Student: The target is the Nitrosopumilus output domain-containing protein from Thermoprotei.

Target sequence: MSRSASLVKRKLEVIYEKFINLQGADFERVLQFHMSLRNIKNVKEVFVKEPLKFKEAFIDIFGEAAWYIMLDVLKNICRKAGIEEKMLEELFGLNRNEKEGDILQNI

Starting minibinder sequence: DSSEEAFEKIQRAVYEFAREFVKYRSSPDFPGSVEELKEELKEFFNKAIERFKEISSDPDLVEEVVLHIKAMKKLMITYLEMNQE

Folding the sequences together gives this model.
């Protein structure tokens, strides 16, 4: 694993931990329960190692609007932690094909 | 008719509320304070929980649905609180 990829994984770990600290253990328990039904053993690992898989599962559980609310929370965490928001957009695929507004209106 | 059907209706209502919230957030005519929106959100989710409890007699399903609705509520509250800064 390259040094750049290792740094990205550490940043995603920090983002996830801060997100769960804000949301609480009950939120993580709900996530893990529903992710287990989709054969995801460890929610944090999927978030860090396979962000697109996490996104797809999250949307399946809570809907697309909830995903964009979560993404806004994650972006705020990045801003407060000095982590580049562009990293989230690249890893979760938002900037390539769809804009948040277009997705919400198409639902 | 069924508990599953009622859960789907509640999820759709929560999804539509979240979608409208995002639209209003972007509007220069945003209707009210963050505190007012938080109270409206809490009332909406509490009513959804109460309605589901009235419809379903399966305690395991009720617990799962309540936790799901509370997770959605918490996510939206967090979003609102972060934007009060």
């Amino acid at each position: 694993m390259s040094r750049s990829a290792s740094l990205v994984k550490r940043k995603l770990e920090v983002i996830y931990e801060k997100f769960i600290n804000l949301q609480g253990a009950d939120f993580e328990r709900v996530l893990q329960f529903h992710m287990s039904l989709r054969n995801i053993k460890n929610v944090k690992e999927v978030f860090v190692k396979e962000p697109l898989k996490f996104k797809e599962a999250f949307i399946d559980i809570f809907g697309e609007a909830a995903w964009y609310i979560m993404l806004d929370v994650l972006k705020n965490i990045c801003r407060k932690a000095g982590i580049e928001e562009k990293m989230l957009e690249e890893l979760f695929g938002l900037n390539r094909n769809e804009k948040e507004g277009d997705i919400l209106q198409n639902i | 008719d069924s508990s599953e059907e009622a859960f789907e209706k509640i999820q759709r209502a929560v999804y539509e509320f979240a979608r409208e919230f995002v639209k209003y957030r972007s509007s220069p005519d945003f209707p009210g304070s963050v505190e007012e929106l938080k109270e409206e959100l809490k009332e909406f989710f509490n009513k959804a929980i109460e309605r589901f409890k009235e419809i379903s007699s399966d305690p395991d399903l009720v617990e799962e649905v309540v936790l799901h609705i509370k997770a959605m509520k918490k996510l939206m509250i967090t979003y609102l609180e972060m934007n009060q800064e």

Every structure and outcome here is a computed prediction, with nothing measured in a lab.

Is the binder's p.Asp29Glu mutant predicted to bind more strongly?

Tutor: No, it appears comparable. Position 29 lies in a binder loop, where neither aspartate nor the longer glutamate keeps contact with the target. The starting design remains the parent sequence, the best so far, on which mutants are built and against which they are judged.

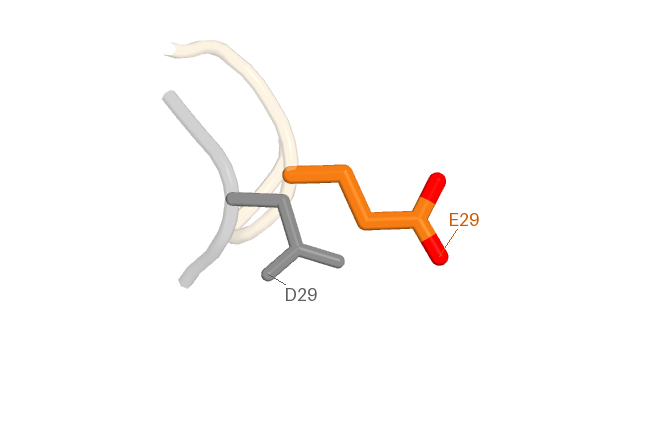
The p.Asp29Glu site has no target residue near enough to draw; close-ups show old side chains in gray, new ones in orange and target residues in blue. Only one of the repeated predictions is pictured each time, with dashes for its possible hydrogen bonds; only those that persist from model to model count as bonds in the text.

Student: What do p.Met72Trp and p.Thr78Asn do to binding?

Tutor: They weaken predicted binding and are dropped. In the binder's third helix, Met72 rests against target Phe62 and Ala66, while Thr78 touches target Leu22 and Val73 and hydrogen-bonds to Gln23. The mutant cannot be placed reliably on the target. Tryptophan may be too bulky, or asparagine may miss threonine's methyl group.

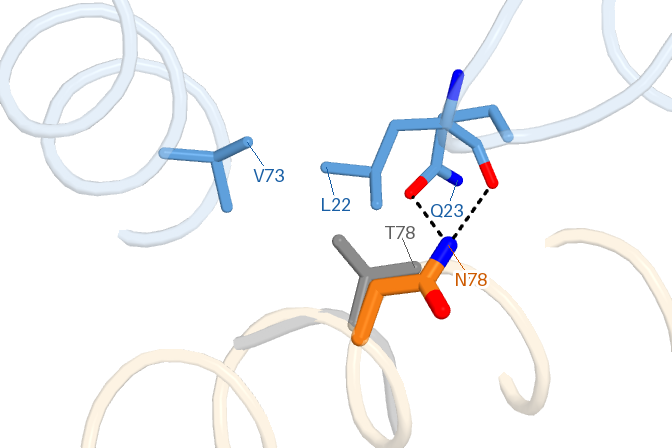
The p.Thr78Asn site with target Leu22, Gln23 and Val73.

Student: Do p.Leu67Asp and p.His68Tyr make this a better binder?

Tutor: Yes, a far better one in the prediction. In helix 3, Leu67 only grazes target Arg29 and Val30, whereas Asp67 forms a salt bridge with that arginine and sits against the valine. Binder Tyr68 keeps histidine's contacts with target Ile61 and Phe62, adding His34 and a hydrogen bond to the Ile61 backbone. Binder Gln11 and Tyr15 also gain hydrogen bonds to the target's Asp60 backbone. Charge pairing and a larger ring could both help, and the two mutations enter the parent sequence together.

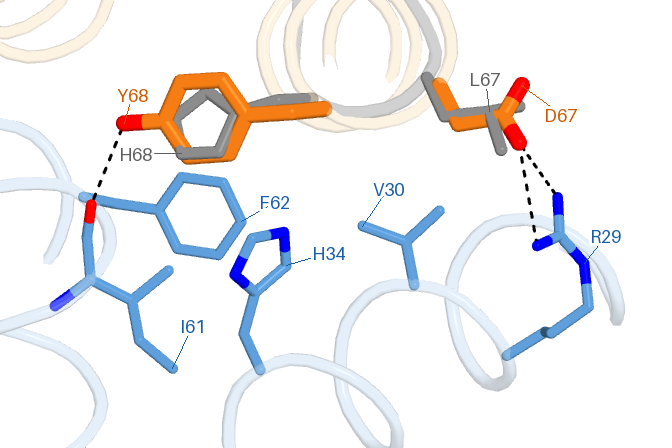
The p.Leu67Asp and p.His68Tyr sites with target Arg29, Val30, His34, Ile61 and Phe62.

Student: If the parent sequence acquires p.Val22Ile and p.Met72Gln, which way does binding move?

Tutor: Probably nowhere; the prediction stays flat, so neither is kept. In helix 1, the larger Ile22 extends valine's contact with target Ile69 to Ala65 and Tyr68. Binder Gln72 holds target Phe62 but loses Ala66. A gain and a loss may cancel, or both may matter little.

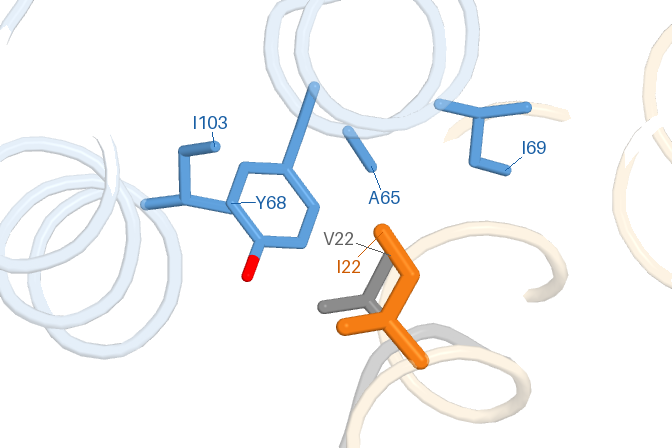
The p.Val22Ile site with target Ala65, Tyr68, Ile69 and Ile103.

Student: Do p.Phe7Thr and p.Glu64Phe render the binder less effective?

Tutor: Yes, it is predicted to be less effective, and both are dropped. In helix 1, Phe7 leans on target His34, a contact the shorter threonine loses. In helix 3, Phe64 touches target Phe33, as glutamate does, and adds His34. The new ring may not compensate for the lost one, or may itself fit poorly.

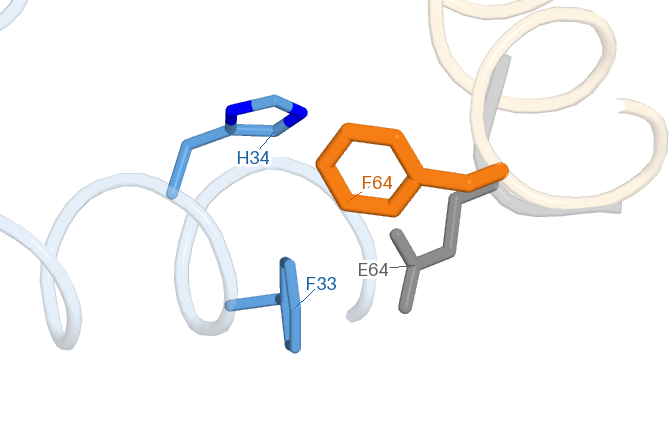
The p.Glu64Phe site with target Phe33 and His34.

Student: Would the binder bind better or worse after p.Arg19Gly?

Tutor: Neither; predicted binding is similar, and the parent sequence stands. Arg19 in helix 1 lies against target Ile107, while glycine only brushes Ala65 and Ile107. This suggests the arginine contributes little.

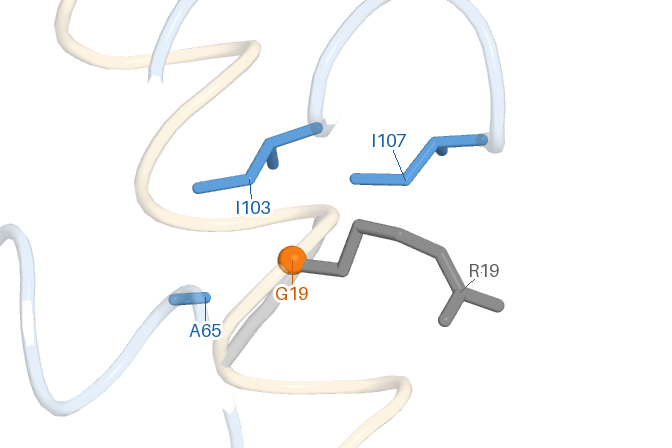
The p.Arg19Gly site with target Ala65, Ile103 and Ile107.

Student: Is the mutant with p.Asp67Glu and p.Ala71Gly predicted to bind more strongly?

Tutor: No, it appears to bind far more weakly and is discarded. Glu67 keeps the salt bridge to target Arg29 but comes near target Asp26, another negative charge. Ala71 in helix 3 nestles against target Phe27 and Val30, whereas glycine only skims Gln23 and Phe27. Binder Phe7, Gln11 and Tyr15 lose contacts too. Repulsion, the missing methyl and glycine's tendency to loosen helices are all plausible causes.

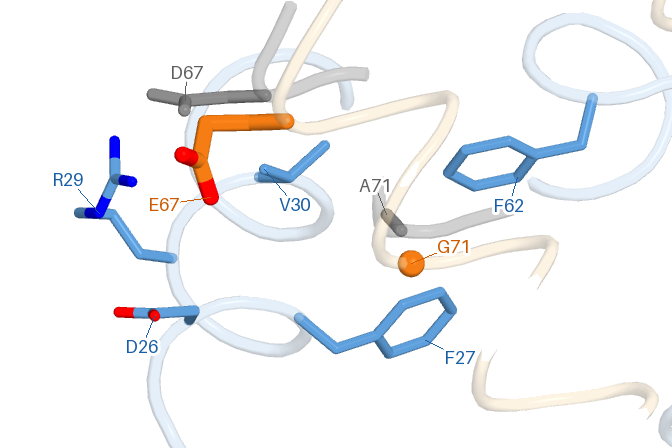
The p.Asp67Glu and p.Ala71Gly sites with target Asp26, Phe27, Arg29, Val30 and Phe62.

Student: What do p.Ser27Asn and p.Glu64Ile do to binding?

Tutor: They strengthen predicted binding, and both join the parent sequence. Loop position 27 makes no lasting target contact before or after, and Ile64 meets target Phe33 just as glutamate does. A nonpolar side chain may suit that ring better than a charged one, but the contacts don't settle which mutation helps.

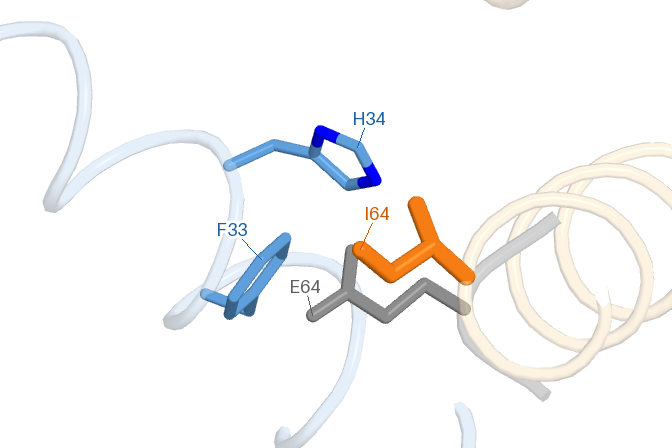
The p.Glu64Ile site with target Phe33 and His34.

Student: Does p.Arg19Trp make this a better binder?

Tutor: No, a worse one by prediction, so arginine stays. Tryptophan trades target Ile107 for target Glu64, Ala65 and Tyr68. Meanwhile binder Leu75 shifts from target Met70 to Phe58, and binder Met76 loses target Ile69. Since glycine is tolerated here, the likely trouble is bulk disturbing the nearby packing.

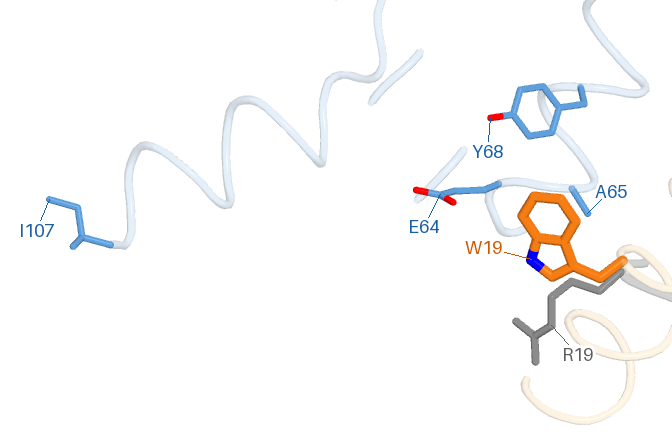
The p.Arg19Trp site with target Glu64, Ala65, Tyr68 and Ile107.

Student: If the parent sequence acquires p.Ala71Leu and p.Met82Ser, which way does binding move?

Tutor: Sharply downward in the prediction, so neither is kept. Leu71 adds target Leu31 to alanine's partners Phe27, Val30 and Phe62, but may crowd them. Near the end of helix 3, Met82 touches target Leu22, Val73 and Asn76. Serine reaches only Asn76 and loses the backbone hydrogen bond to it. Either mutation could be responsible.

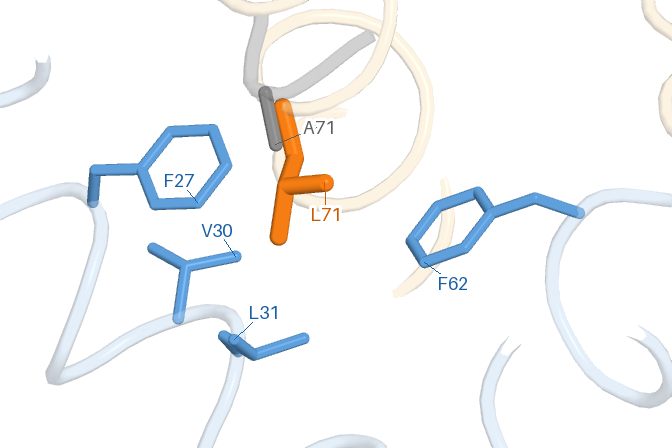
The p.Ala71Leu site with target Phe27, Val30, Leu31 and Phe62.

Student: Does p.Arg19Glu render the binder less effective?

Tutor: No, it is predicted to be about equally effective, and the parent sequence is unchanged. Glutamate contacts target Ala65 instead of Ile107. Charge seems to matter little at this position.

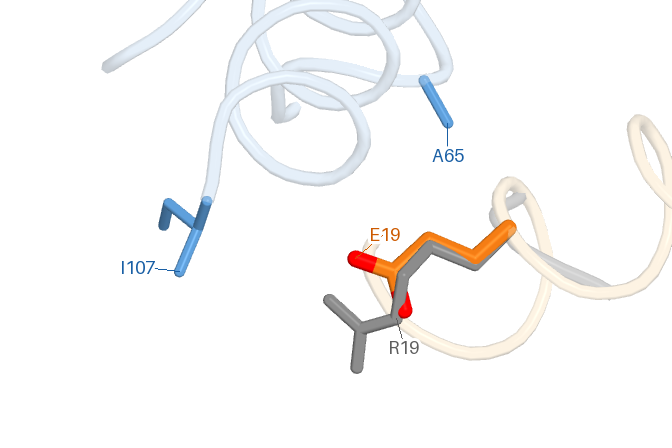
The p.Arg19Glu site with target Ala65 and Ile107.

Student: Would the binder bind better or worse after p.Arg19Lys and p.Asp67Lys?

Tutor: Worse, according to the prediction, and both are dropped. Lys19 preserves the contact with target Ile107. Lys67 loses the salt bridge to target Arg29 and hardly reaches Val30. Given that position 19 accepts glycine and glutamate, the charge reversal at 67 is the likelier cause, though it isn't isolated.

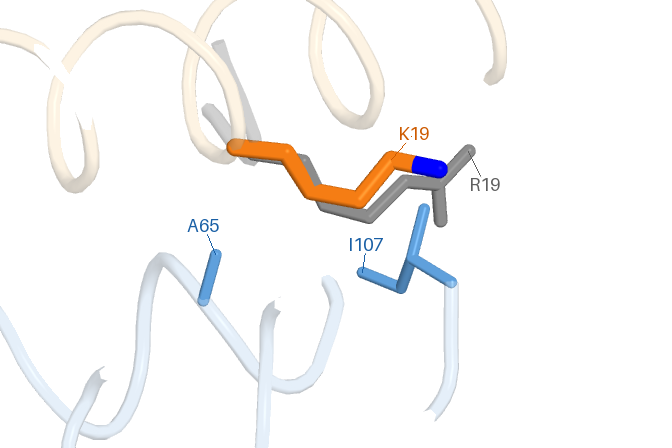
The p.Arg19Lys site with target Ala65 and Ile107.

Student: Is the mutant with p.Phe7Leu and p.Ala71Asn predicted to bind more strongly?

Tutor: No, it appears to bind far more weakly and is set aside. No reliable bound arrangement emerges, so only the old contacts offer clues. Leucine removes the aromatic ring beside target His34, and asparagine brings a larger, polar group to the nonpolar patch of target Phe27, Val30 and Phe62.

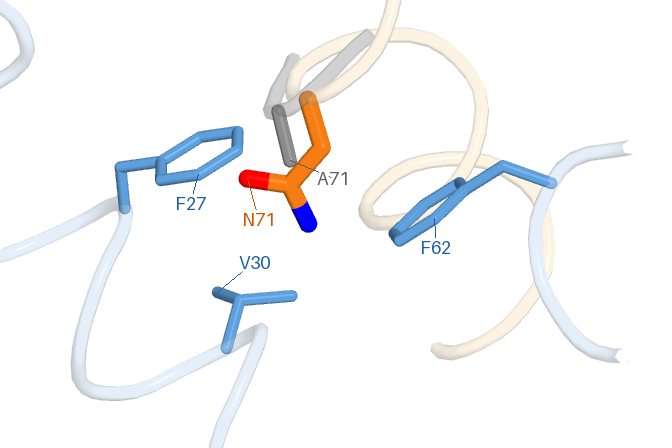
The p.Ala71Asn site with target Phe27, Val30 and Phe62.

Student: What does p.Pro31Asp do to binding?

Tutor: It strengthens predicted binding and joins the parent sequence. Neither residue at this loop position stays in touch with the target. Elsewhere, binder Val22 gains target Ala65 and binder Tyr79 loses target Val73, but these shifts don't explain the improvement.

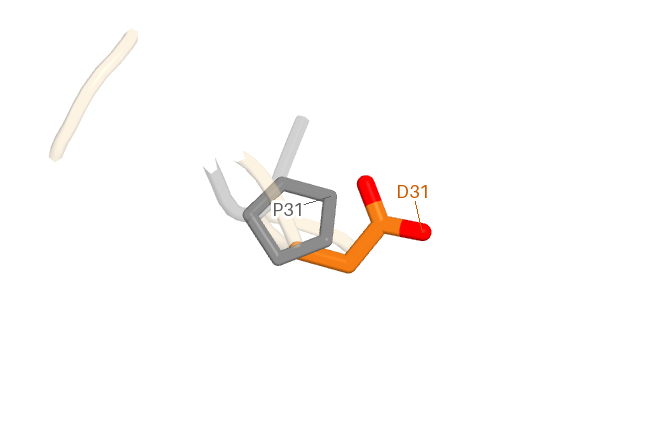
The p.Pro31Asp site, with no target residue near enough to draw.

Student: Do p.Glu20Lys and p.Phe44Thr make this a better binder?

Tutor: No, it is predicted to be much the same, so neither is kept. Positions 20 in helix 1 and 44 in helix 2 lack lasting target contacts in both designs. Binder Gln11 and Tyr15 lose their hydrogen bonds to target Asp60, perhaps offset by new packing from binder Gln11 and Val14.

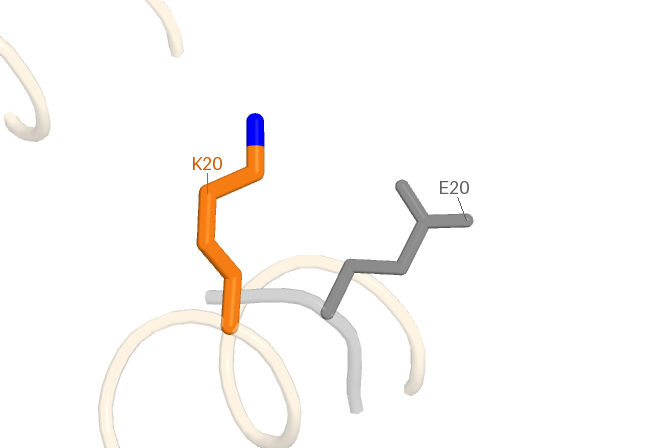
The p.Glu20Lys site, with the old binder overlaid on the new pose and no target residue near enough to draw.

Student: If the parent sequence acquires p.Gln11Asn and p.Tyr79Lys, which way does binding move?

Tutor: Steeply downward, the prediction says, and both are dropped. Gln11 in helix 1 hydrogen-bonds to the backbone of target Asp60 and Ile61, which the shorter asparagine apparently cannot reach. In helix 3, Lys79 keeps tyrosine's contacts with target Ile69 and Asp72 and adds a salt bridge to the latter. Binder Phe7, Tyr15 and Phe21 each lose a contact. Whichever mutation does the harm, the new salt bridge doesn't rescue the pair.

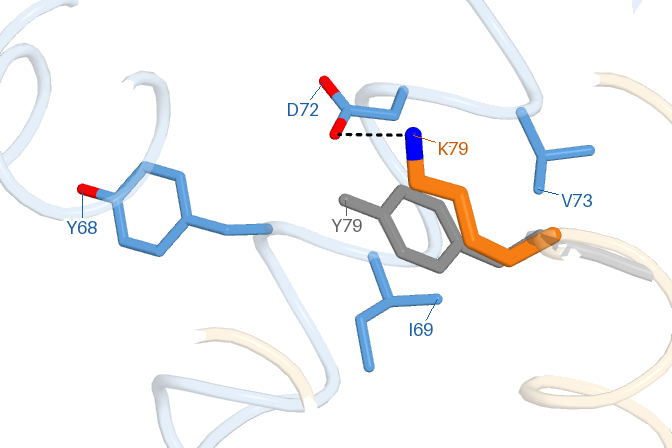
The p.Tyr79Lys site with target Tyr68, Ile69, Asp72 and Val73.

Student: Do p.Lys23Tyr and p.Met82Leu render the binder less effective?

Tutor: Yes, predicted binding falls, and neither is kept. Tyr23 in helix 1 reaches target Leu104, where lysine has no regular partner. Leu82 retains target Val73 and Asn76 but loses Leu22. Serine loses Leu22 too, so methionine's reach may matter, although neither replacement is tested alone.

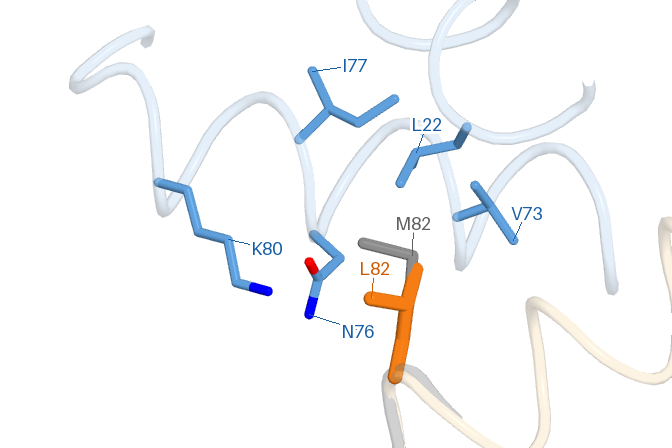
The p.Met82Leu site with target Leu22, Val73, Asn76, Ile77 and Lys80.

Student: Which design is best overall?

Tutor: The one carrying p.Ser27Asn, p.Pro31Asp, p.Glu64Ile, p.Leu67Asp and p.His68Tyr. It is predicted to bind far better than the start, with a confidently modelled interface.

Its sequence is: DSSEEAFEKIQRAVYEFAREFVKYRSNPDFDGSVEELKEELKEFFNKAIERFKEISSDPDLVEIVVDYIKAMKKLMITYLEMNQE

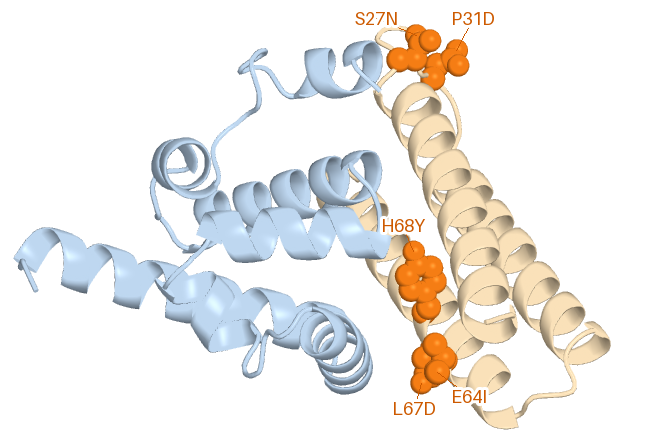
The whole final complex, with the target pale blue, the binder pale orange and side chains that differ from the start as orange spheres.

Student: What does this target want from a binder?

Tutor: The predictions favor a largely nonpolar face on helix 3. Binder Ala71 and Met72 meet target Phe62, Leu75 and Tyr79 cover target Ile69, and Thr78 and the long Met82 meet target Leu22 and Val73. The largest gain comes with Asp67 facing target Arg29, together with Tyr68 against target His34, Ile61 and Phe62. Nonpolar Ile64 may suit target Phe33. From helix 1, aromatic Phe7 meets target His34, while Gln11 and Tyr15 offer hydrogen bonds to the target backbone around Asp60. Aspartate is also favored at binder position 31, for unclear reasons.

On the binder, the predictions disfavor bulky tryptophan at the otherwise tolerant position 19. With less certainty, because the mutations come in pairs, they argue against replacing the small Ala71, lengthening Asp67 or reversing its charge, removing the ring of Phe7, and shortening Gln11 or Met82.